# Side-chain edits to a nanobody against a bacterial enoyl-CoA hydratase

The chemical problem at this site on a bacterial enoyl-CoA hydratase was to cover a largely helical surface where valine, leucine, isoleucine and aromatic side chains lay among charged ones. A binder had to bury the greasy parts without stranding polar groups away from water. All structures and binding changes here were computed by a model that assessed predicted interfaces, and none was measured.

Target sequence: MILPEFETIEMSRRGRILTIMLNRPDKLNAFDAALHRELPKAIDFASHDPGSDIIILTGAGRAFSAGGDMNWQQDGYDEPARFEVTVREARQIIFGLIDCEKPVIARINGPAVGLGATIALFCDISFMAQSTYISDPHVSVGMVAGDGGAVIWPQLIGFARAKEYLLTGDRILAPAAAQMGLVNHAVHDDELDQRVDAFADRLASGAQQAIRYSKLTMNVALRQLAASIMDVGLGYESLTNISDDHREALLAFREKRPPRFGPERPS

Starting nanobody: EVQLVESGGGLVQAGGSLRLSCAASGSSFSPYIMGWYRQAPGKQRVVVASIMSDGTTLYSNSVKGRFTISRDNAKNTVYLQMNSLKPEDTAVYYCWLMTTSFRYYWGQGTQVTVSS

The predicted pose of the binder on its target:
Amino acid sequence: MILPEFETIEMSRRGRILTIMLNRPDKLNAFDAALHRELPKAIDFASHDPGSDIIILTGAGRAFSAGGDMNWQQDGYDEPARFEVTVREARQIIFGLIDCEKPVIARINGPAVGLGATIALFCDISFMAQSTYISDPHVSVGMVAGDGGAVIWPQLIGFARAKEYLLTGDRILAPAAAQMGLVNHAVHDDELDQRVDAFADRLASGAQQAIRYSKLTMNVALRQLAASIMDVGLGYESLTNISDDHREALLAFREKRPPRFGPERPS
Amino acid sequence: EVQLVESGGGLVQAGGSLRLSCAASGSSFSPYIMGWYRQAPGKQRVVVASIMSDGTTLYSNSVKGRFTISRDNAKNTVYLQMNSLKPEDTAVYYCWLMTTSFRYYWGQGTQVTVSS
Repeated sequence: MILPEFETIEMSRRGRILTIMLNRPDKLNAFDAALHRELPKAIDFASHDPGSDIIILTGAGRAFSAGGDMNWQQDGYDEPARFEVTVREARQIIFGLIDCEKPVIARINGPAVGLGATIALFCDISFMAQSTYISDPHVSVGMVAGDGGAVIWPQLIGFARAKEYLLTGDRILAPAAAQMGLVNHAVHDDELDQRVDAFADRLASGAQQAIRYSKLTMNVALRQLAASIMDVGLGYESLTNISDDHREALLAFREKRPPRFGPERPS
Repeated sequence: EVQLVESGGGLVQAGGSLRLSCAASGSSFSPYIMGWYRQAPGKQRVVVASIMSDGTTLYSNSVKGRFTISRDNAKNTVYLQMNSLKPEDTAVYYCWLMTTSFRYYWGQGTQVTVSS
């Protein structure tokens, strides 16, 4: 089957292993409208591709993904109707990863931030370069981690740790992320590709039907949880998308200064 | 599809009050977030206040403490009580609604003029 061609994503096969590579390296693989539209299509293709059994998700260049592009966030603030499409695509990305029968391995080759963290953490198995970090700083731009973060972080590290990191946006270095169970493995940077390929090869040599149905069985509860949370989270994200705090964060970014959050007090 | 009809605008002196109403009608929709934005002549639209179906509210900093948004879910109607009005509040006020399918609709607008 011929691999689809995307503007912002490179797809390739090695044997029965299909790689989805986020391919905006000059922008640290930040999500603009095109990448956000294309990723759910890439996941859908990979899920149904008869030529592969194992999927690797990774980023080109020095980042996994830096999260939402600030110009793209500004566009969503200026024209809130764009959020209908953003929400639809966000659901397609998250439920696409959950519903995919094949194992999806995250190769976290560099910083994974915001939506970048979210998609990495919804992969089934994660390998993270030891020198990098993961964070979800939605709150730092006046937004909610409503496009999947609030679903997945508590499941991996419990509510106490998840609340600390999601309410602060603090970075977690790879060794600490592995120690707390946020990611499966933190590995030396020079060994990342080999470790991911060896693991993918091991899975590809396994009993594919048993592997796939084991993933789907484990994901029954995760899917129900995501279905119950995502609309509320996306609702709060839609609400905060139009907030003065989000406007201030966007302005502060353009002016290269810290944002000033807070309500106007009556005089 | 979904139609929004604003009412309650007009001319008022500084320090006065107005109450805006916006009724949503149509077939096969469920309101999720309702709200108001305003646009002064020659300026960009800015959001004033919004209210989610669970009652959660969000206000712009310029109106917090002076304006109160509320909704009647049975009537699909959103209200904006505007107290302590200032000349800076002069604008066309537009009602908007986002459905549970995250689709946005806007009204035609109602003029609010605050004289000094």

Numbering is sequential along each chain and follows no antibody scheme. Every edit was made in the nanobody and judged against the working design, the best one up to that round.

## Round 1: tyrosine 32 to leucine

Changing tyrosine 32 to leucine in CDR1 lowered predicted affinity. The tyrosine had hydrogen-bonded to the backbone of target Asp231 and rested against Gly235. Leucine has neither the ring nor the hydroxyl, and the variant could not be placed reliably.

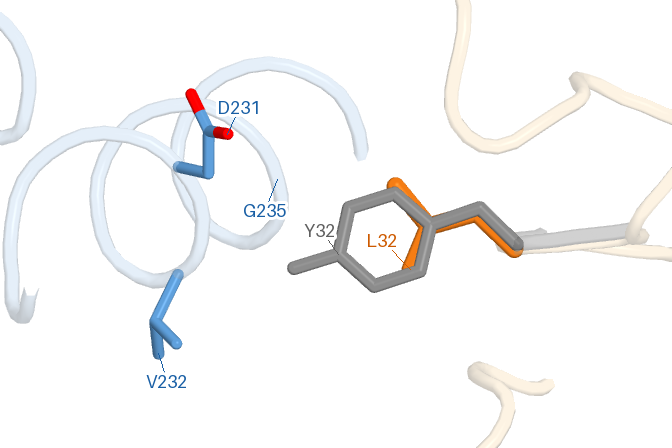
Tyrosine 32 to leucine beside target Asp231, Val232 and Gly235, with the old side chain gray, the new one orange and the target's residues blue. Only one of the repeated predictions is pictured each time, with dashes for its possible hydrogen bonds; the text counts only contacts that most of the models share.

## Round 2: threonine 56 to tyrosine, phenylalanine 102 to leucine

Threonine 56 to tyrosine in CDR2, together with phenylalanine 102 to leucine in CDR3, came out far behind in the prediction. The threonine had touched target Tyr236, while the phenylalanine had covered Val87, Leu234 and Gly235. No dependable binding geometry emerged, and the effects of enlarging one side chain and shrinking the other could not be separated.

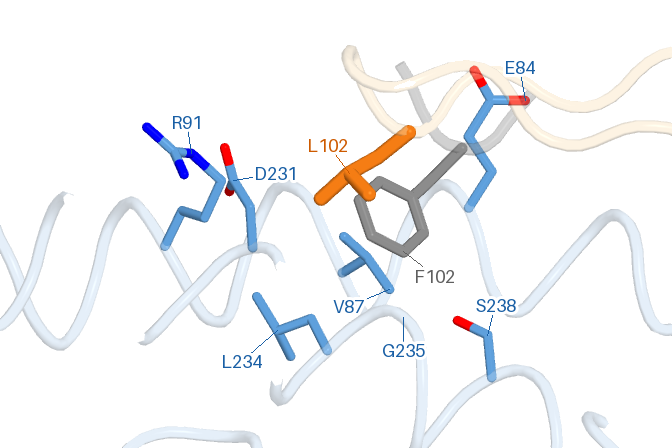
Phenylalanine 102 to leucine near target Val87, Leu234 and Gly235.

## Round 3: aspartate 54 to asparagine

Predicted affinity rose sharply with aspartate 54 to asparagine in CDR2. Both residues hydrogen-bonded to target Tyr236, so the contacts alone did not explain the gain. A neutral amide may have kept the bond at a lower cost in shed water than a carboxylate. The edit entered the working design.

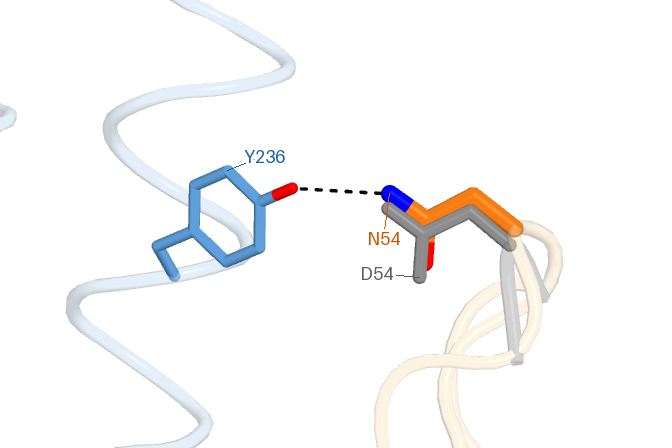
Aspartate 54 to asparagine beside target Tyr236.

## Round 4: phenylalanine 102 to lysine

Phenylalanine 102 to lysine was predicted to be severely damaging. The ring had lain on the nonpolar patch formed by target Val87, Leu234 and Gly235, and the lysine variant's placement was uncertain. A flexible, charged chain was probably a poor cover for that surface.

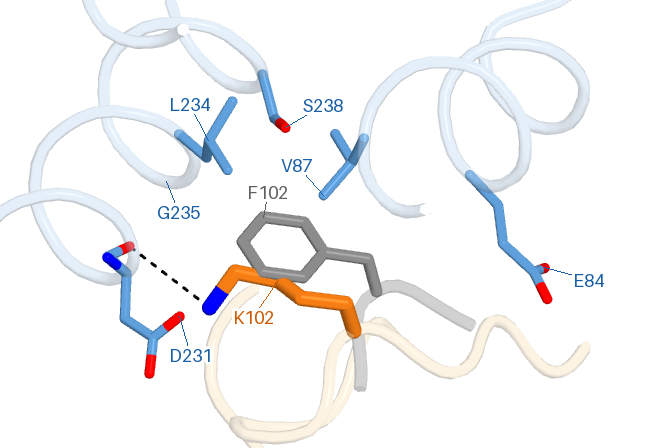
Phenylalanine 102 to lysine near target Glu84, Val87, Leu234 and Gly235.

## Round 5: phenylalanine 102 to asparagine

With phenylalanine 102 to asparagine, predicted affinity was also much lower. The model could not settle on a pose for this small, polar replacement. Since asparagine is neutral, the result suggested that the same target patch needed nonpolar bulk, beyond the mere absence of charge.

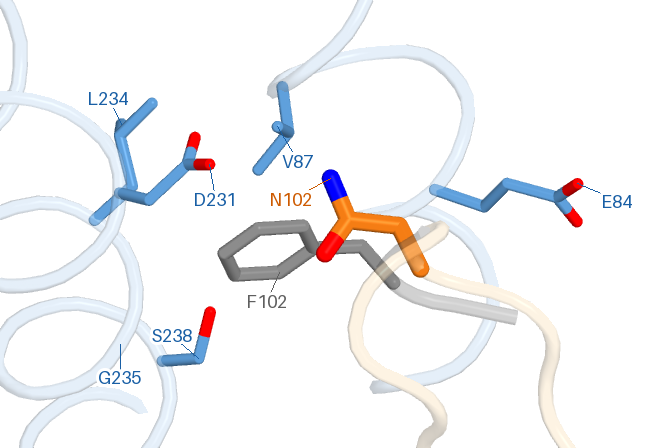
Phenylalanine 102 to asparagine, laid onto the earlier design's pose near target Val87, Leu234 and Gly235.

## Round 6: methionine 52 to phenylalanine, leucine 58 to methionine

Two CDR2 edits, methionine 52 to phenylalanine and leucine 58 to methionine, were predicted to diminish binding greatly. The original methionine had fitted against target Gly235 and Tyr236, and the leucine against Leu239 and Ser243. The variant lacked a trustworthy pose. Both replacements were hydrophobic, which pointed to shape as the problem without showing at which position.

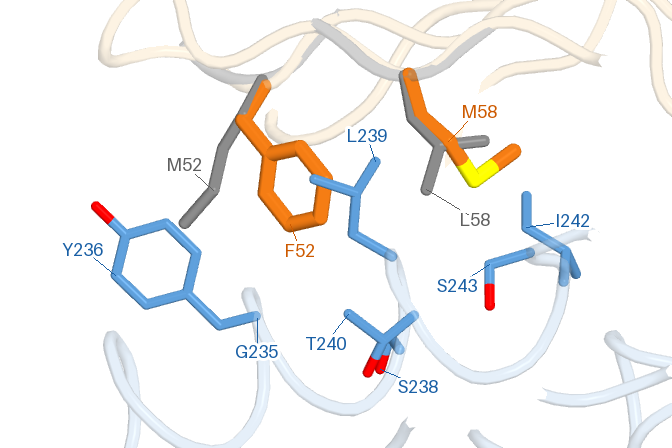
Methionine 52 to phenylalanine and leucine 58 to methionine, laid onto the earlier design's pose near target Gly235, Tyr236, Leu239 and Ser243.

## Round 7: leucine 58 to asparagine, phenylalanine 102 to glycine

Predicted affinity fell steeply when leucine 58 to asparagine was combined with phenylalanine 102 to glycine. The pair removed nonpolar cover from target Leu239 and from the Val87 and Leu234 patch, and no convincing complex was found. Either loss could have been responsible.

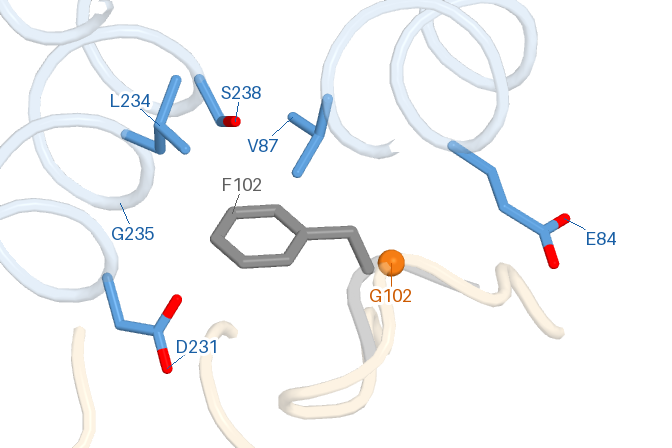
Phenylalanine 102 to glycine, laid onto the earlier design's pose near target Val87, Leu234 and Gly235.

## Round 8: threonine 56 to valine

Threonine 56 to valine was predicted to be advantageous. Valine kept the contact with target Tyr236, and the nanobody's Phe102 additionally reached target Arg91. The edit exchanged a hydroxyl for a methyl at nearly the same size, which probably suited the neighbouring aromatic ring. Val56 joined Asn54 in the working design.

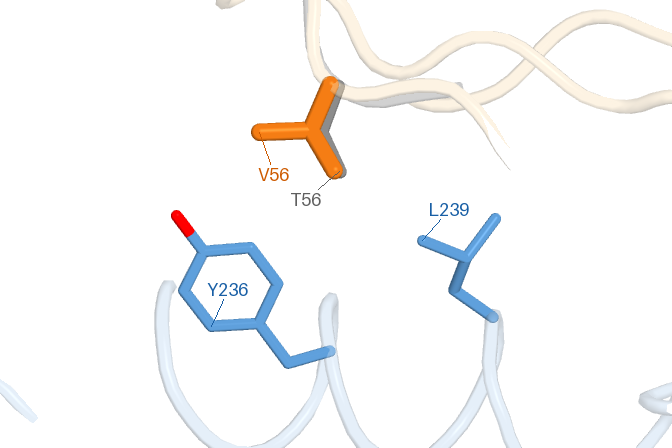
Threonine 56 to valine beside target Tyr236 and Leu239.

## Round 9: arginine 103 to tyrosine

Arginine 103 to tyrosine in CDR3 left predicted affinity far lower. In the working design, the arginine had formed a salt bridge with target Glu84. Tyrosine lay against Glu84 and Arg88 without bonding to either, although the nanobody's Tyr104 gained contact with Glu84, including a backbone hydrogen bond. Those additions apparently did not replace a polar partner for the glutamate at position 103.

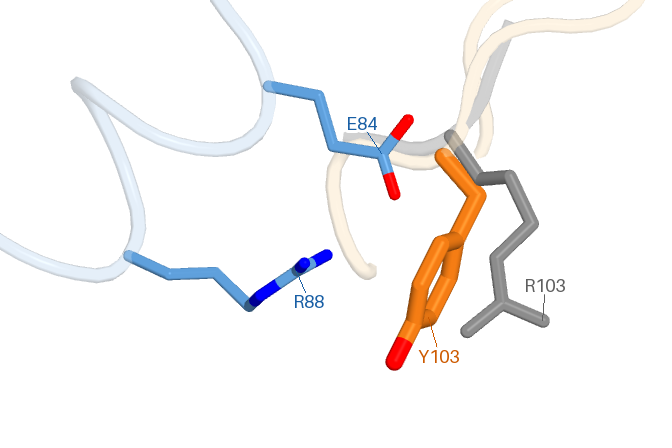
Arginine 103 to tyrosine beside target Glu84 and Arg88.

## Round 10: tyrosine 32 to serine, serine 50 to threonine

The combination of tyrosine 32 to serine and serine 50 to threonine came out a long way behind in the prediction. The tyrosine had bonded to target Asp231 and leaned on it and Gly235, whereas the CDR2 serine had only grazed Leu239 and Ile242. The variant's pose was unresolved. Serine was probably too short to stand in for tyrosine, but the edit at 50 may also have contributed.

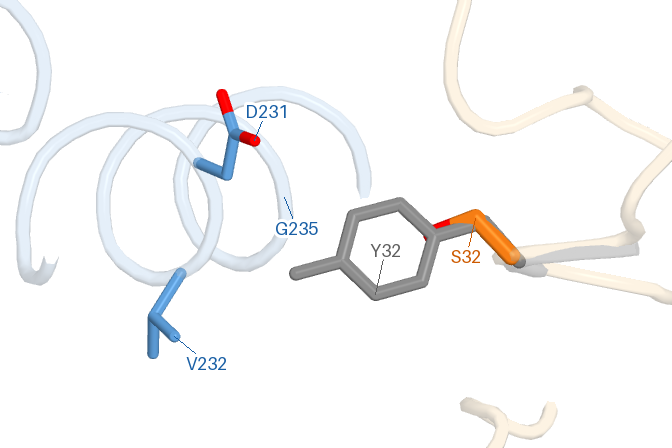
Tyrosine 32 to serine, laid onto the earlier design's pose near target Asp231, Val232 and Gly235.

## Round 11: valine 56 to glutamate

Valine 56 to glutamate was predicted to diminish binding heavily. A compact nonpolar contact with target Tyr236 gave way to a longer, charged chain, and the complex could not be modelled with confidence. This fitted the idea that the position favored low polarity.

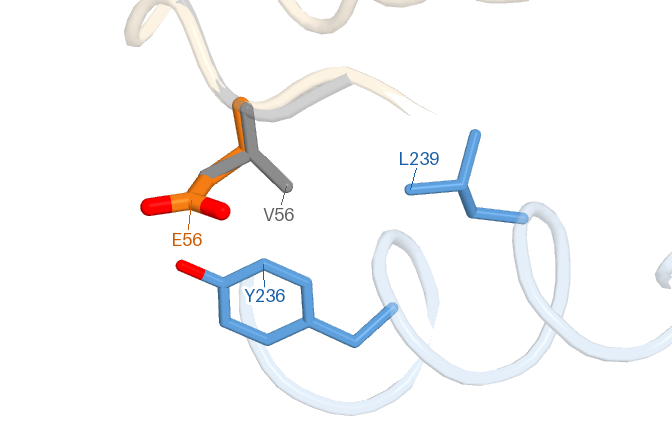
Valine 56 to glutamate near target Tyr236 and Leu239.

## Round 12: methionine 52 to phenylalanine, valine 56 to threonine

Methionine 52 to phenylalanine, paired with valine 56 to threonine, caused a large fall in predicted affinity. Both original residues had touched target Tyr236, and the variant had no reliable placement. The round 3 design had held its pose with threonine at 56, which implicated the phenylalanine. A rigid ring may not have fitted where methionine could bend against target Gly235 and Tyr236.

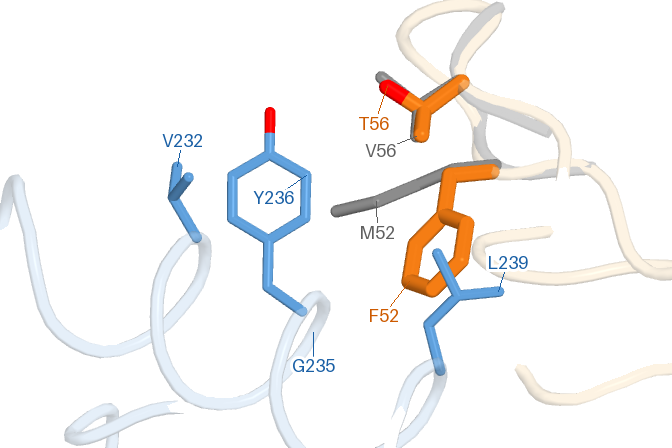
Methionine 52 to phenylalanine and valine 56 to threonine, laid onto the earlier design's pose near target Gly235, Tyr236 and Leu239.

## Round 13: tyrosine 32 to leucine

Tyrosine 32 to leucine, now alongside Asn54 and Val56, again came out behind in the prediction. This time the variant could be placed, but leucine only brushed target Gly235. The contact and backbone hydrogen bond with Asp231 were gone, suggesting that tyrosine's reach and hydroxyl were both useful.

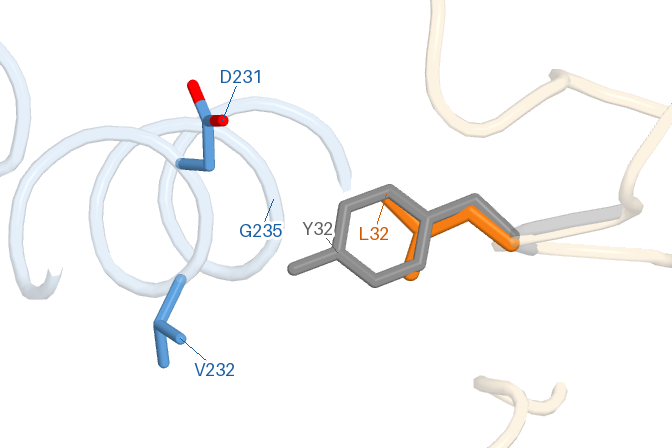
Tyrosine 32 to leucine beside target Asp231, Val232 and Gly235.

## Round 14: asparagine 54 to glycine, valine 56 to threonine

Asparagine 54 to glycine with valine 56 to threonine was predicted to be highly damaging. Glycine made no lasting target contact, so the hydrogen bond to target Tyr236 disappeared. Threonine still touched that ring, and the nanobody's Met52 gained contact with target Leu239. The drop was larger than the gain from valine in round 8, which suggested that losing the asparagine also mattered.

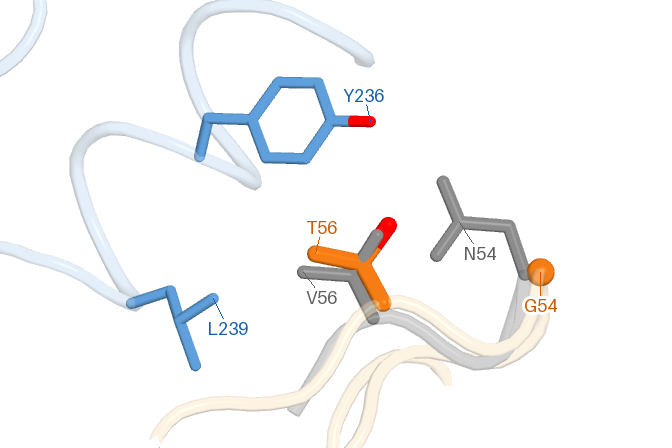
Asparagine 54 to glycine and valine 56 to threonine near target Tyr236 and Leu239.

## Round 15: serine 53 to aspartate, arginine 103 to histidine

Serine 53 to aspartate in CDR2, together with arginine 103 to histidine, was predicted to boost binding. Neither residue at 53 engaged the target steadily. Histidine stayed against target Glu84 and replaced the salt bridge with a hydrogen bond, while the nanobody's Met52 reached target Leu239. A salt bridge was therefore apparently dispensable when another polar bond remained. Neither edit could be credited alone, and both were kept.

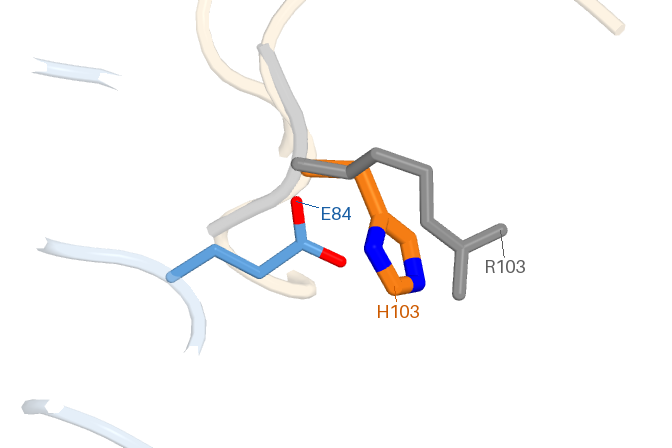
Arginine 103 to histidine beside target Glu84.

## The resulting design

The best design overall carried Asp53, Asn54, Val56 and His103. Its predicted affinity was far higher than that of the start, and its interface was modelled with moderate confidence.

Final nanobody: EVQLVESGGGLVQAGGSLRLSCAASGSSFSPYIMGWYRQAPGKQRVVVASIMDNGVTLYSNSVKGRFTISRDNAKNTVYLQMNSLKPEDTAVYYCWLMTTSFHYYWGQGTQVTVSS

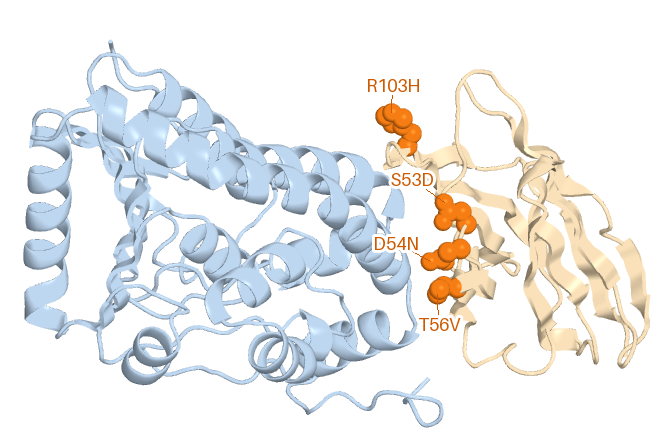
The whole final complex, with the target pale blue, the nanobody pale orange and the side chains that differ from the start as orange spheres.

## What the target wanted from a binder

The predictions favored a large nonpolar side chain at nanobody position 102, where phenylalanine covered target Val87, Leu234 and Gly235, and a tyrosine at 32 reaching the backbone of target Asp231. Around target Tyr236, they favored a flexible methionine at 52, a neutral hydrogen-bonding asparagine at 54 and a small nonpolar valine at 56. Position 103 did best when its side chain bonded to target Glu84.

The nanobody's Ile33, Val47, Leu58, Trp96, Met98 and Tyr104 supplied further packing, and Asn61 added hydrogen bonds. Of these, only Leu58 was edited, and never alone, so their preferences remained open.

The predictions argued against polar or charged residues at 102, leucine at 32, phenylalanine at 52, glycine at 54, acidic side chains at 54 or 56, and tyrosine at 103.